# A nanobody against a cytoplasmic protein from Enterobacterales

The target was a cytoplasmic protein from Enterobacterales, or possibly one domain of it. Its site comprised a proline-containing loop, an acidic helix and the residues at the C-terminus.

Target sequence: MTTPRHELDIAPAQPPYDQDEIVDALMEGAVLTRLGGLRVLRVGDNVFINSERLEMANAEAADALCRYTIIGKKELGEALQDSAFVTELTELINQGYWFFNE

Starting nanobody (VHH): EVQLVESGGGVVQPGGSLRLSCAASGFTLSNYGMYWYRQAAGIERELIASISRRGSTTYVDSVKGRFTISRDNSENTMYLQMNSLRAEDTGLYYCAAVRRGIPGGRFGEYQYWGQGTLVTVSS

Structure prediction before any mutation:
Amino acid sequence: MTTPRHELDIAPAQPPYDQDEIVDALMEGAVLTRLGGLRVLRVGDNVFINSERLEMANAEAADALCRYTIIGKKELGEALQDSAFVTELTELINQGYWFFNE
Amino acid sequence: EVQLVESGGGVVQPGGSLRLSCAASGFTLSNYGMYWYRQAAGIERELIASISRRGSTTYVDSVKGRFTISRDNSENTMYLQMNSLRAEDTGLYYCAAVRRGIPGGRFGEYQYWGQGTLVTVSS
């Protein structure tokens, strides 16, 4: 299983991102980088990030989150139109698990 | 000069209403997400409401249904309508404006904060 979250050097976003700016940034070509040392595990159709289950993940997007450490609109595809997935992605970004890289 | 200035704070009885304003000068709010924070004495500043550049809003549970955030880009101003005020709503209210994205081709973040306006709810 993954390492508990409090053992990582996590910097949650302040103020928090909203979904509109996340989707806009990705559609404009921004990319997200996964926090180093983040534990990611896939068990069947479930994705666990640092011991927390990712809810309502699109299967292809869930696979991208597990496989890659740098993702953009190409990797996420139609999942960016799935409000449940965008909600989960927003929480990951606001917790500091994924961050926009310049 | 770039600044955000809050106004509209004051003393009000429980159950009353106030409308806060957050006016920007020196920059245009249209591409900014806007936020209201509240700080009571002895407590860390807390986010209470947000509004995206396209008008999507969020609220913390303690103010949901009583407070309404809005924006008027033509007036370069954000608002917080506070109804059904309670003693617990007493505090210093700050606005913030944040722009995140790739202006100029690289990802960046710009933040501006106001000085705060005091709201006191007492009988």
């Amino acid at each position: 299983m993954t390492t508990p979250r409090h053992e990582l050097d996590i910097a949650p976003a302040q103020p928090p991102y909203d979904q509109d700016e996340i989707v806009d940034a990705l559609m404009e070509g921004a990319v997200l980088t996964r926090l180093g040392g983040l534990r990611v595990l896939r068990v069947g159709d479930n994705v666990f990030i640092n011991s927390e289950r990712l809810e309502m993940a699109n299967a292809e997007a869930a696979d991208a989150l597990c496989r890659y450490t740098i993702i953009g609109k190409k990797e996420l595809g139609e999942a960016l139109q799935d409000s449940a997935f965008v909600t989960e992605l927003t929480e990951l970004i606001n917790q500091g698990y994924w961050f926009f890289n310049e | 000069e770039v600044q955000l200035v809050e106004s509209g704070g004051g003393v009000v009885q429980p159950g009353g209403s106030l409308r806060l304003s957050c006016a920007a000068s020196g920059f245009t709010l249209s591409n900014y997400g806007m936020y209201w924070y509240r700080q009571a004495a002895g407590i860390e500043r807390e986010l209470i409401a947000s509004i995206s550049r396209r008008g999507s809003t969020t609220y913390v549970d303690s103010v949901k249904g009583r407070f309404t955030i809005s924006r008027d880009n033509s007036e370069n101003t954000m608002y917080l309508q506070m109804n059904s005020l309670r003693a617990e709503d007493t505090g210093l209210y700050y606005c913030a404006a944040v722009r995140r994205g790739i202006p100029g081709g690289r990802f960046g973040e710009y933040q501006y904060w106001g000085q705060g306006t005091l709201v006191t709810v007492s009988s």

All structures and effects on binding were computed rather than measured. Residues are numbered sequentially along each chain, not by an antibody scheme. Each round mutated the best design so far, called the incumbent.

## The target's proline loop and the binder's CDR2

In round 1, Q111I was predicted to leave binding about unchanged. In the binder's CDR3, Gln111 had hydrogen-bonded to the backbone of target Gln14, whereas isoleucine rested against target Pro15. Trading a polar contact for a nonpolar one apparently gained nothing, and the starting design stayed.

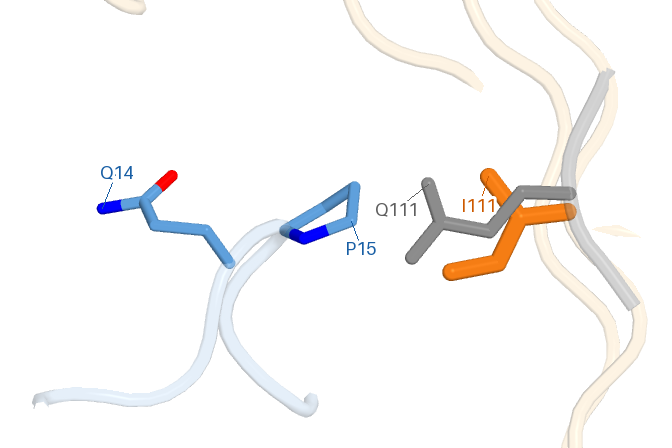
Q111I beside target Gln14 and Pro15, with the old side chain gray, the new one orange and target residues blue. Each close-up shows one of several predicted models, with close polar atoms joined by dashes; a bond that most other predictions lack is treated as absent in the text.

Round 2 modeled Y35F+S52F+R106K, which appeared to leave binding unaffected. In CDR1, Phe35 lost tyrosine's hydrogen bond to the target's Pro16 backbone but lay against Pro15 and Pro16. In CDR2, Phe52 covered target Pro16, Tyr17 and Asp18, while Lys106 in CDR3 touched target Glu102 without arginine's salt bridge. Added packing may have offset the lost polar bonds. None was kept.

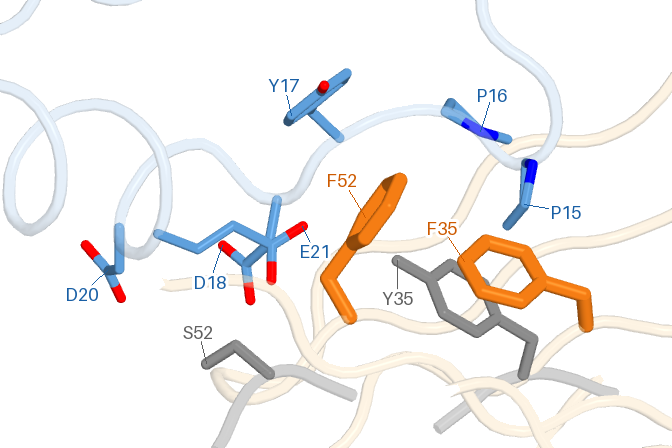
Y35F and S52F near target Pro15, Pro16, Tyr17 and Asp18.

With G55D in round 3, the modeled complex appeared less stable than the incumbent's. Gly55 in CDR2 had made no lasting contact, and the variant could not be placed reliably, so contacts did not explain the loss. Repulsion from the acidic site was one possibility.

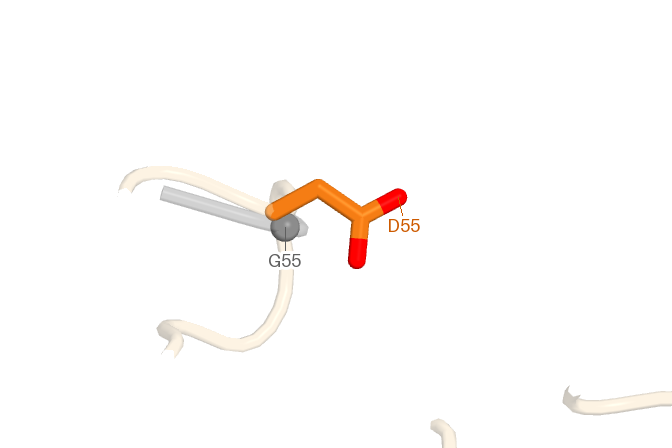
G55D, with no target residue near enough to draw.

In round 4, S52K was predicted to make a poorer binder. Ser52 had only grazed target Asp18 and Asp20; lysine lay against Asp18 without forming a salt bridge. Binder Tyr35 also lost its hydrogen bond, and binder Arg100 and Phe107 lost packing against target Glu21 and Glu102, respectively. Complementary charge alone seemed insufficient.

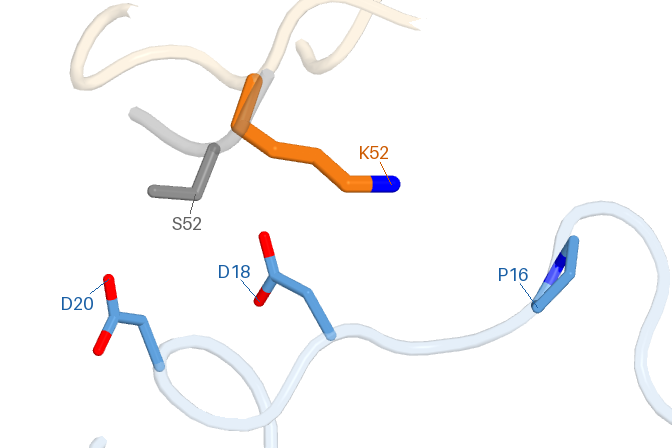
S52K near target Pro16, Asp18 and Asp20.

## The acidic patch and the CDR3 contacts

Round 5 modeled G33S, which appeared to enhance binding. Gly33 in CDR1 had lacked a steady partner, whereas the serine hydrogen-bonded to target Asp18. A small hydroxyl group probably reached the carboxylate without crowding its neighbors. This variant became the incumbent.

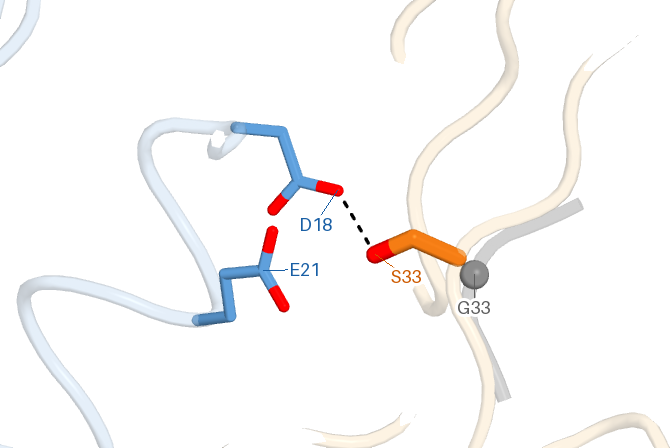
G33S near target Asp18 and Glu21.

Carrying S33Y+G101Y+E109D in round 6, the computed complex appeared far less stable. Binder Ser33 had bonded to target Asp18, while Gly101 and Glu109 in CDR3 had only brushed target Glu28 and Tyr17. No reliable pose emerged. The new tyrosines may have crowded the interface, but no mutation could be blamed individually.

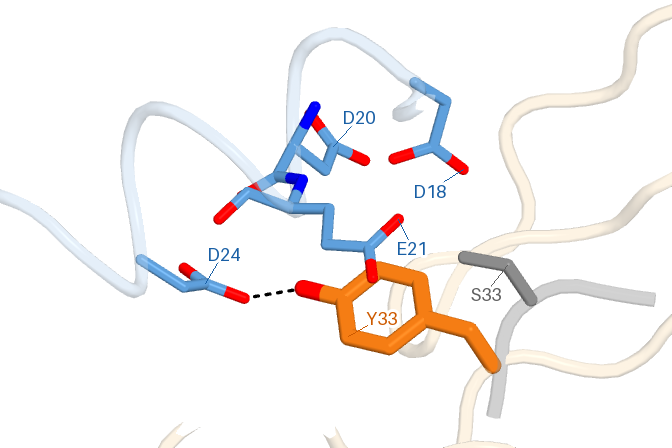
S33Y near target Asp18, Asp20, Glu21 and Asp24.

In round 7, L29I+R54K was predicted to give a poorer binder than the incumbent. Position 29 in CDR1 made no steady contact with either side chain. Arg54 in CDR2 had formed salt bridges with target Asp20 and Asp24, but lysine held only Asp20, suggesting that the missing bridge mattered.

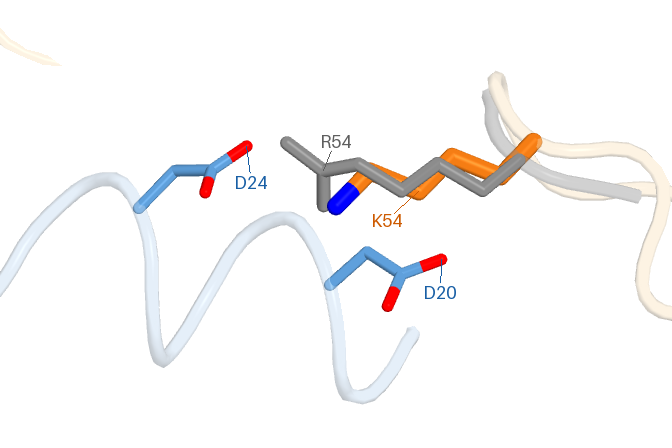
R54K beside target Asp20 and Asp24.

Round 8 modeled R100Y+F107V, which appeared to impair binding severely. In CDR3, Arg100 had hydrogen-bonded to the backbone of target Pro15 and Pro16, lain against Tyr17 and paired with Glu21. Binder Phe107 had rested on target Tyr17 and Phe100. The variant had no dependable pose, plausibly because it gave up both a charged anchor and aromatic packing.

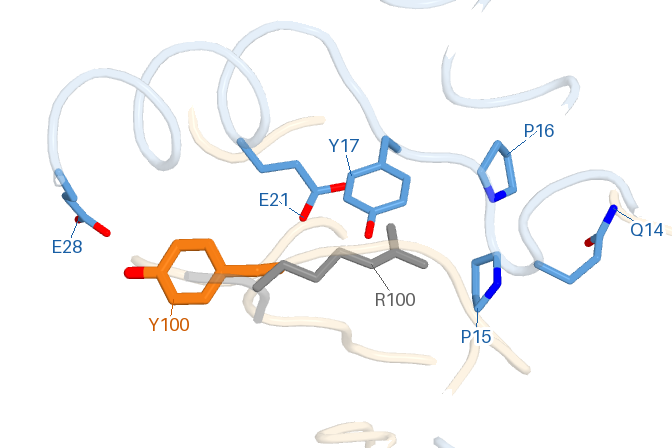
R100Y, overlaid on the earlier design's pose, near target Pro15, Pro16, Tyr17 and Glu21.

With S52D+I102V in round 9, the predicted complex appeared much less stable, and its geometry was uncertain. In the incumbent, Ser52 now hydrogen-bonded to target Asp20 and touched Asp18, while Ile102 in CDR3 covered target Glu28, Gly29 and Ala30. A carboxylate placed between aspartates seemed the likelier problem, although it was not tested alone.

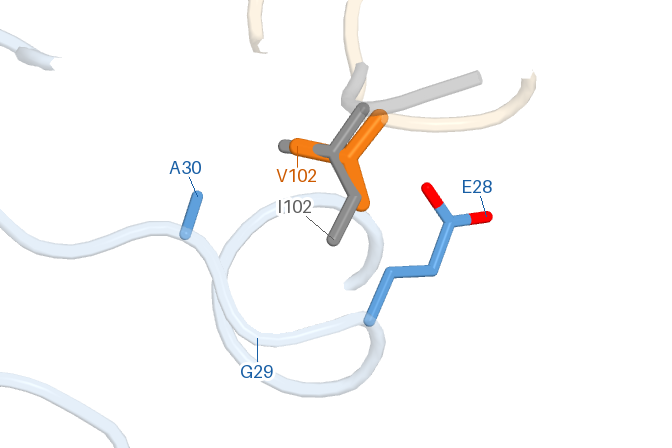
I102V beside target Glu28, Gly29 and Ala30.

## Target Pro15 and the binder's arginines

In round 10, L29I+V98I was predicted to make a better binder, and both mutations were carried forward. Binder Ile29 still had no steady contact, and Ile98 in CDR3 met target Pro15 as valine had. Binder Arg100 gained packing against Pro15, although Tyr35 lost its contacts with target Pro16 and framework Tyr37 its hydrogen bond to target Gln14. Fuller nonpolar packing around Pro15 may have outweighed these losses, but neither mutation was isolated.

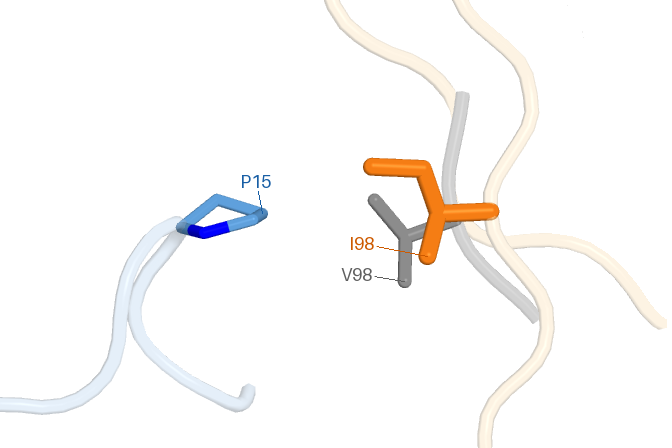
V98I beside target Pro15.

Round 11 modeled R54K alone, and it appeared to impair binding. Lysine again kept the salt bridge to target Asp20 and lost that to Asp24, while binder Ser52 lost packing against Asp20. Arginine's broad guanidinium group probably spanned the carboxylates as lysine's amine could not, which would also account for round 7.

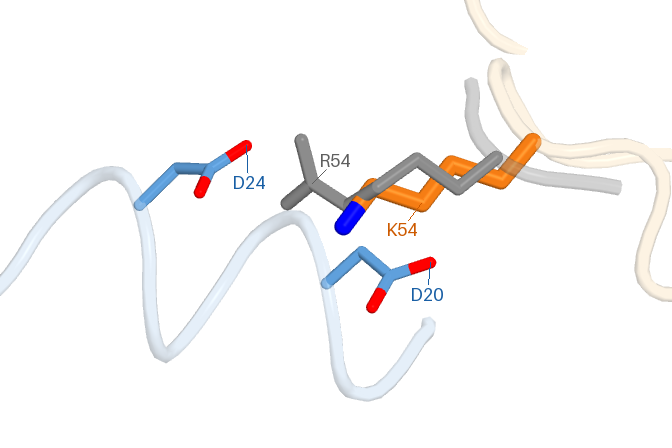
R54K with target Asp20 and Asp24.

Carrying R100L in round 12, the modeled complex appeared far less stable than the incumbent's and gave no trustworthy pose. Leucine could supply neither arginine's hydrogen bonds to the target's Pro15 and Pro16 backbone nor its salt bridge to Glu21. Nonpolar bulk therefore seemed a poor substitute here.

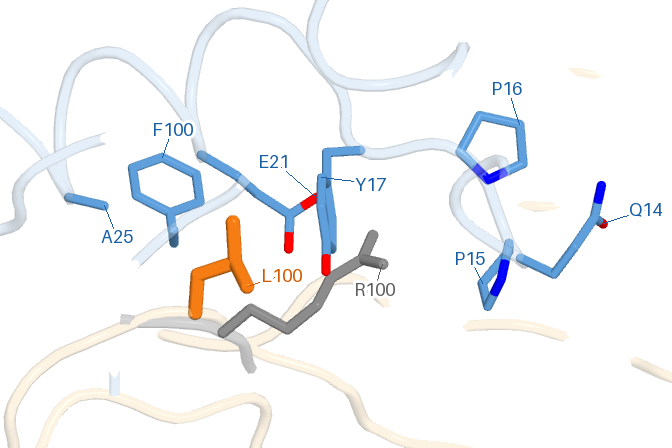
R100L near target Pro15, Pro16, Tyr17 and Glu21.

In round 13, S33R+R54N was predicted to leave a far poorer binder. The pair removed the hydroxyl that had bonded to target Asp18 and the charge that had bridged Asp20 and Asp24. A new arginine in CDR1 apparently did not compensate, although without a reliable pose its contacts were unknown.

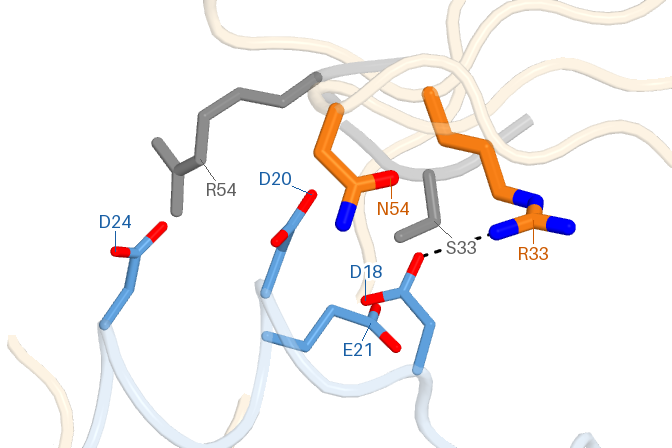
S33R and R54N near target Asp18, Asp20, Glu21 and Asp24.

## The target helix and its flanking loops

Round 14 modeled S52D+I102L, which appeared to impair binding greatly and left the nanobody's placement uncertain. Leucine preserved the nonpolar character facing target Glu28, Gly29 and Ala30, whereas aspartate again replaced the hydroxyl beside target Asp18 and Asp20. The parallel with round 9 pointed toward charge repulsion.

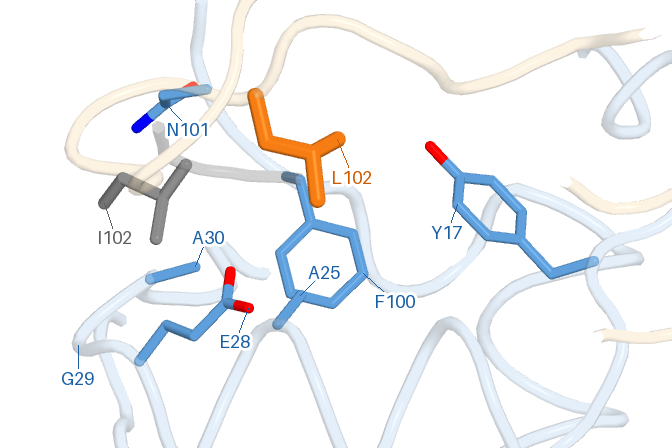
I102L, overlaid on the earlier design's pose, near target Ala25, Glu28, Gly29 and Ala30.

With R99F+I102V+P103I in round 15, the computed complex appeared more stable, and this variant became the incumbent. CDR3 positions 99 and 103 had no steady target contact before or after. Binder Val102 kept target Glu28 and Ala30 but lost Gly29, and binder Phe107 gained target Ala25. The loop may have settled differently, although the contacts did not single out a cause. Valine's acceptability here further implicated S52D in round 9.

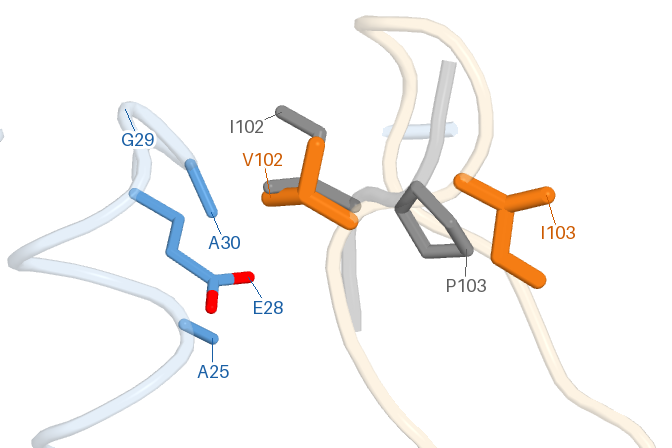
I102V and P103I near target Ala25, Glu28, Gly29 and Ala30.

In round 16, S52M+R53D was predicted to make a much poorer binder. Met52 touched target Asp18 but lacked serine's hydrogen bond to Asp20. Arg53 in CDR2 had lain against target Glu21 and paired with Asp24; aspartate did neither, probably being repelled. Binder Ser33 also switched its hydrogen bond from target Asp18 to Glu21. Either mutation could have contributed.

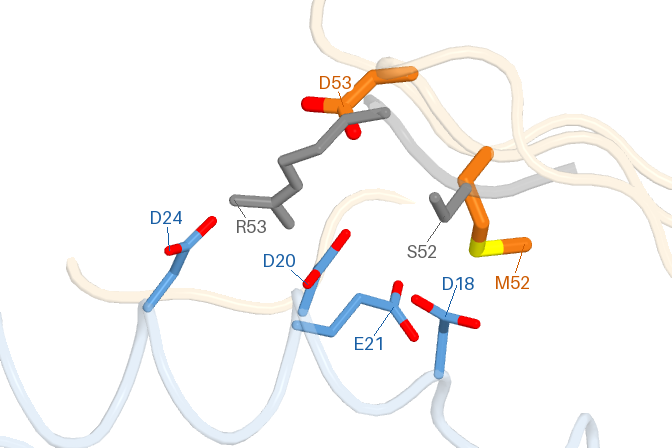
S52M and R53D near target Asp18, Asp20, Glu21 and Asp24.

Round 17 modeled I98N, which appeared to weaken binding sharply. Asparagine still touched target Pro15, and binder Arg100 even gained packing against target Glu21, so contacts alone did not explain the result. Burying a polar amide against the proline ring may have been costly.

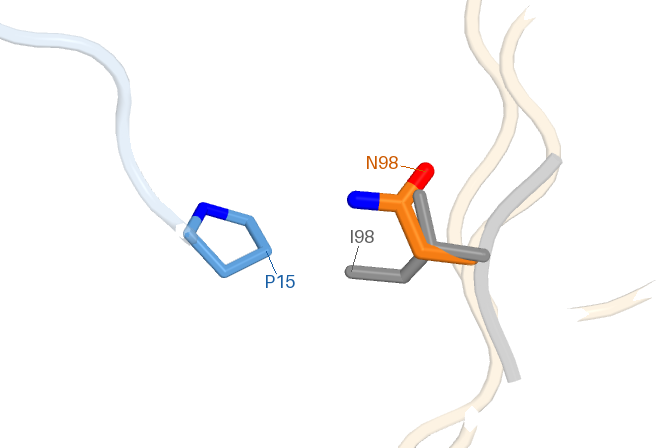
I98N beside target Pro15.

Carrying S33V+R100Y+F107Y in round 18, the predicted complex appeared far less stable and had no credible pose. The binder lost the groups that had bonded to target Asp18, Glu21 and the proline backbone. It also gained a hydroxyl on the ring that had nestled among target Tyr17, Ala25, Phe100 and Asn101. Judging from round 12, losing Arg100 might have sufficed.

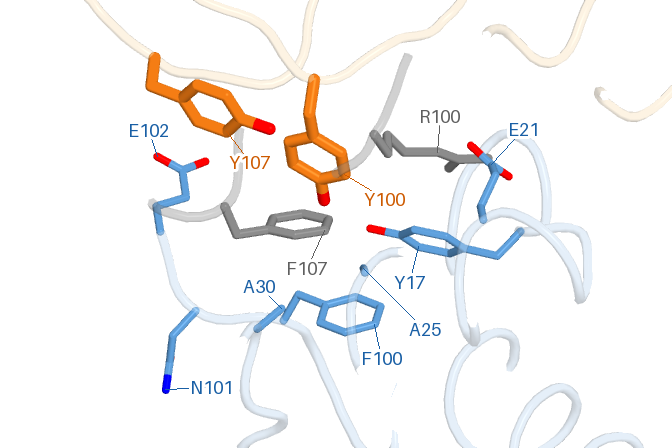
F107Y and R100Y, overlaid on the earlier design's pose, near target Tyr17, Glu21, Ala25, Phe100 and Asn101.

## The interface as a whole

The best design came from round 15 and carried L29I+G33S+V98I+R99F+I102V+P103I. It was predicted to bind far better than the starting nanobody, with a confidently modeled interface.

Final sequence: EVQLVESGGGVVQPGGSLRLSCAASGFTISNYSMYWYRQAAGIERELIASISRRGSTTYVDSVKGRFTISRDNSENTMYLQMNSLRAEDTGLYYCAAIFRGVIGGRFGEYQYWGQGTLVTVSS

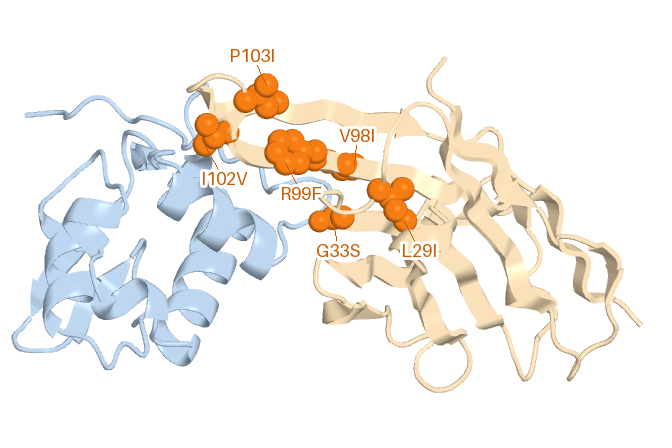
The final complex, with the target pale blue, the binder pale orange and side chains that differ from the start as orange spheres.

The predictions favored binder arginines at 53 and 54 facing the acidic helix, and at 100 linking target Glu21 to the proline loop's backbone. They favored small hydrogen-bonding serines at 33 and 52, beside target Asp18 and Asp20. Packing completed the interface: binder Ile98 and Tyr35 against target Pro15, Val102 against target Glu28 and Ala30, and Phe107 against target Tyr17 and Phe100.

The predictions disfavored new acidic residues in the binder's CDR2, lysine at 52 or 54, a polar amide at 98 and replacement of Arg100. Side chains larger than serine at 33 also looked best avoided, although they were tested only alongside other mutations.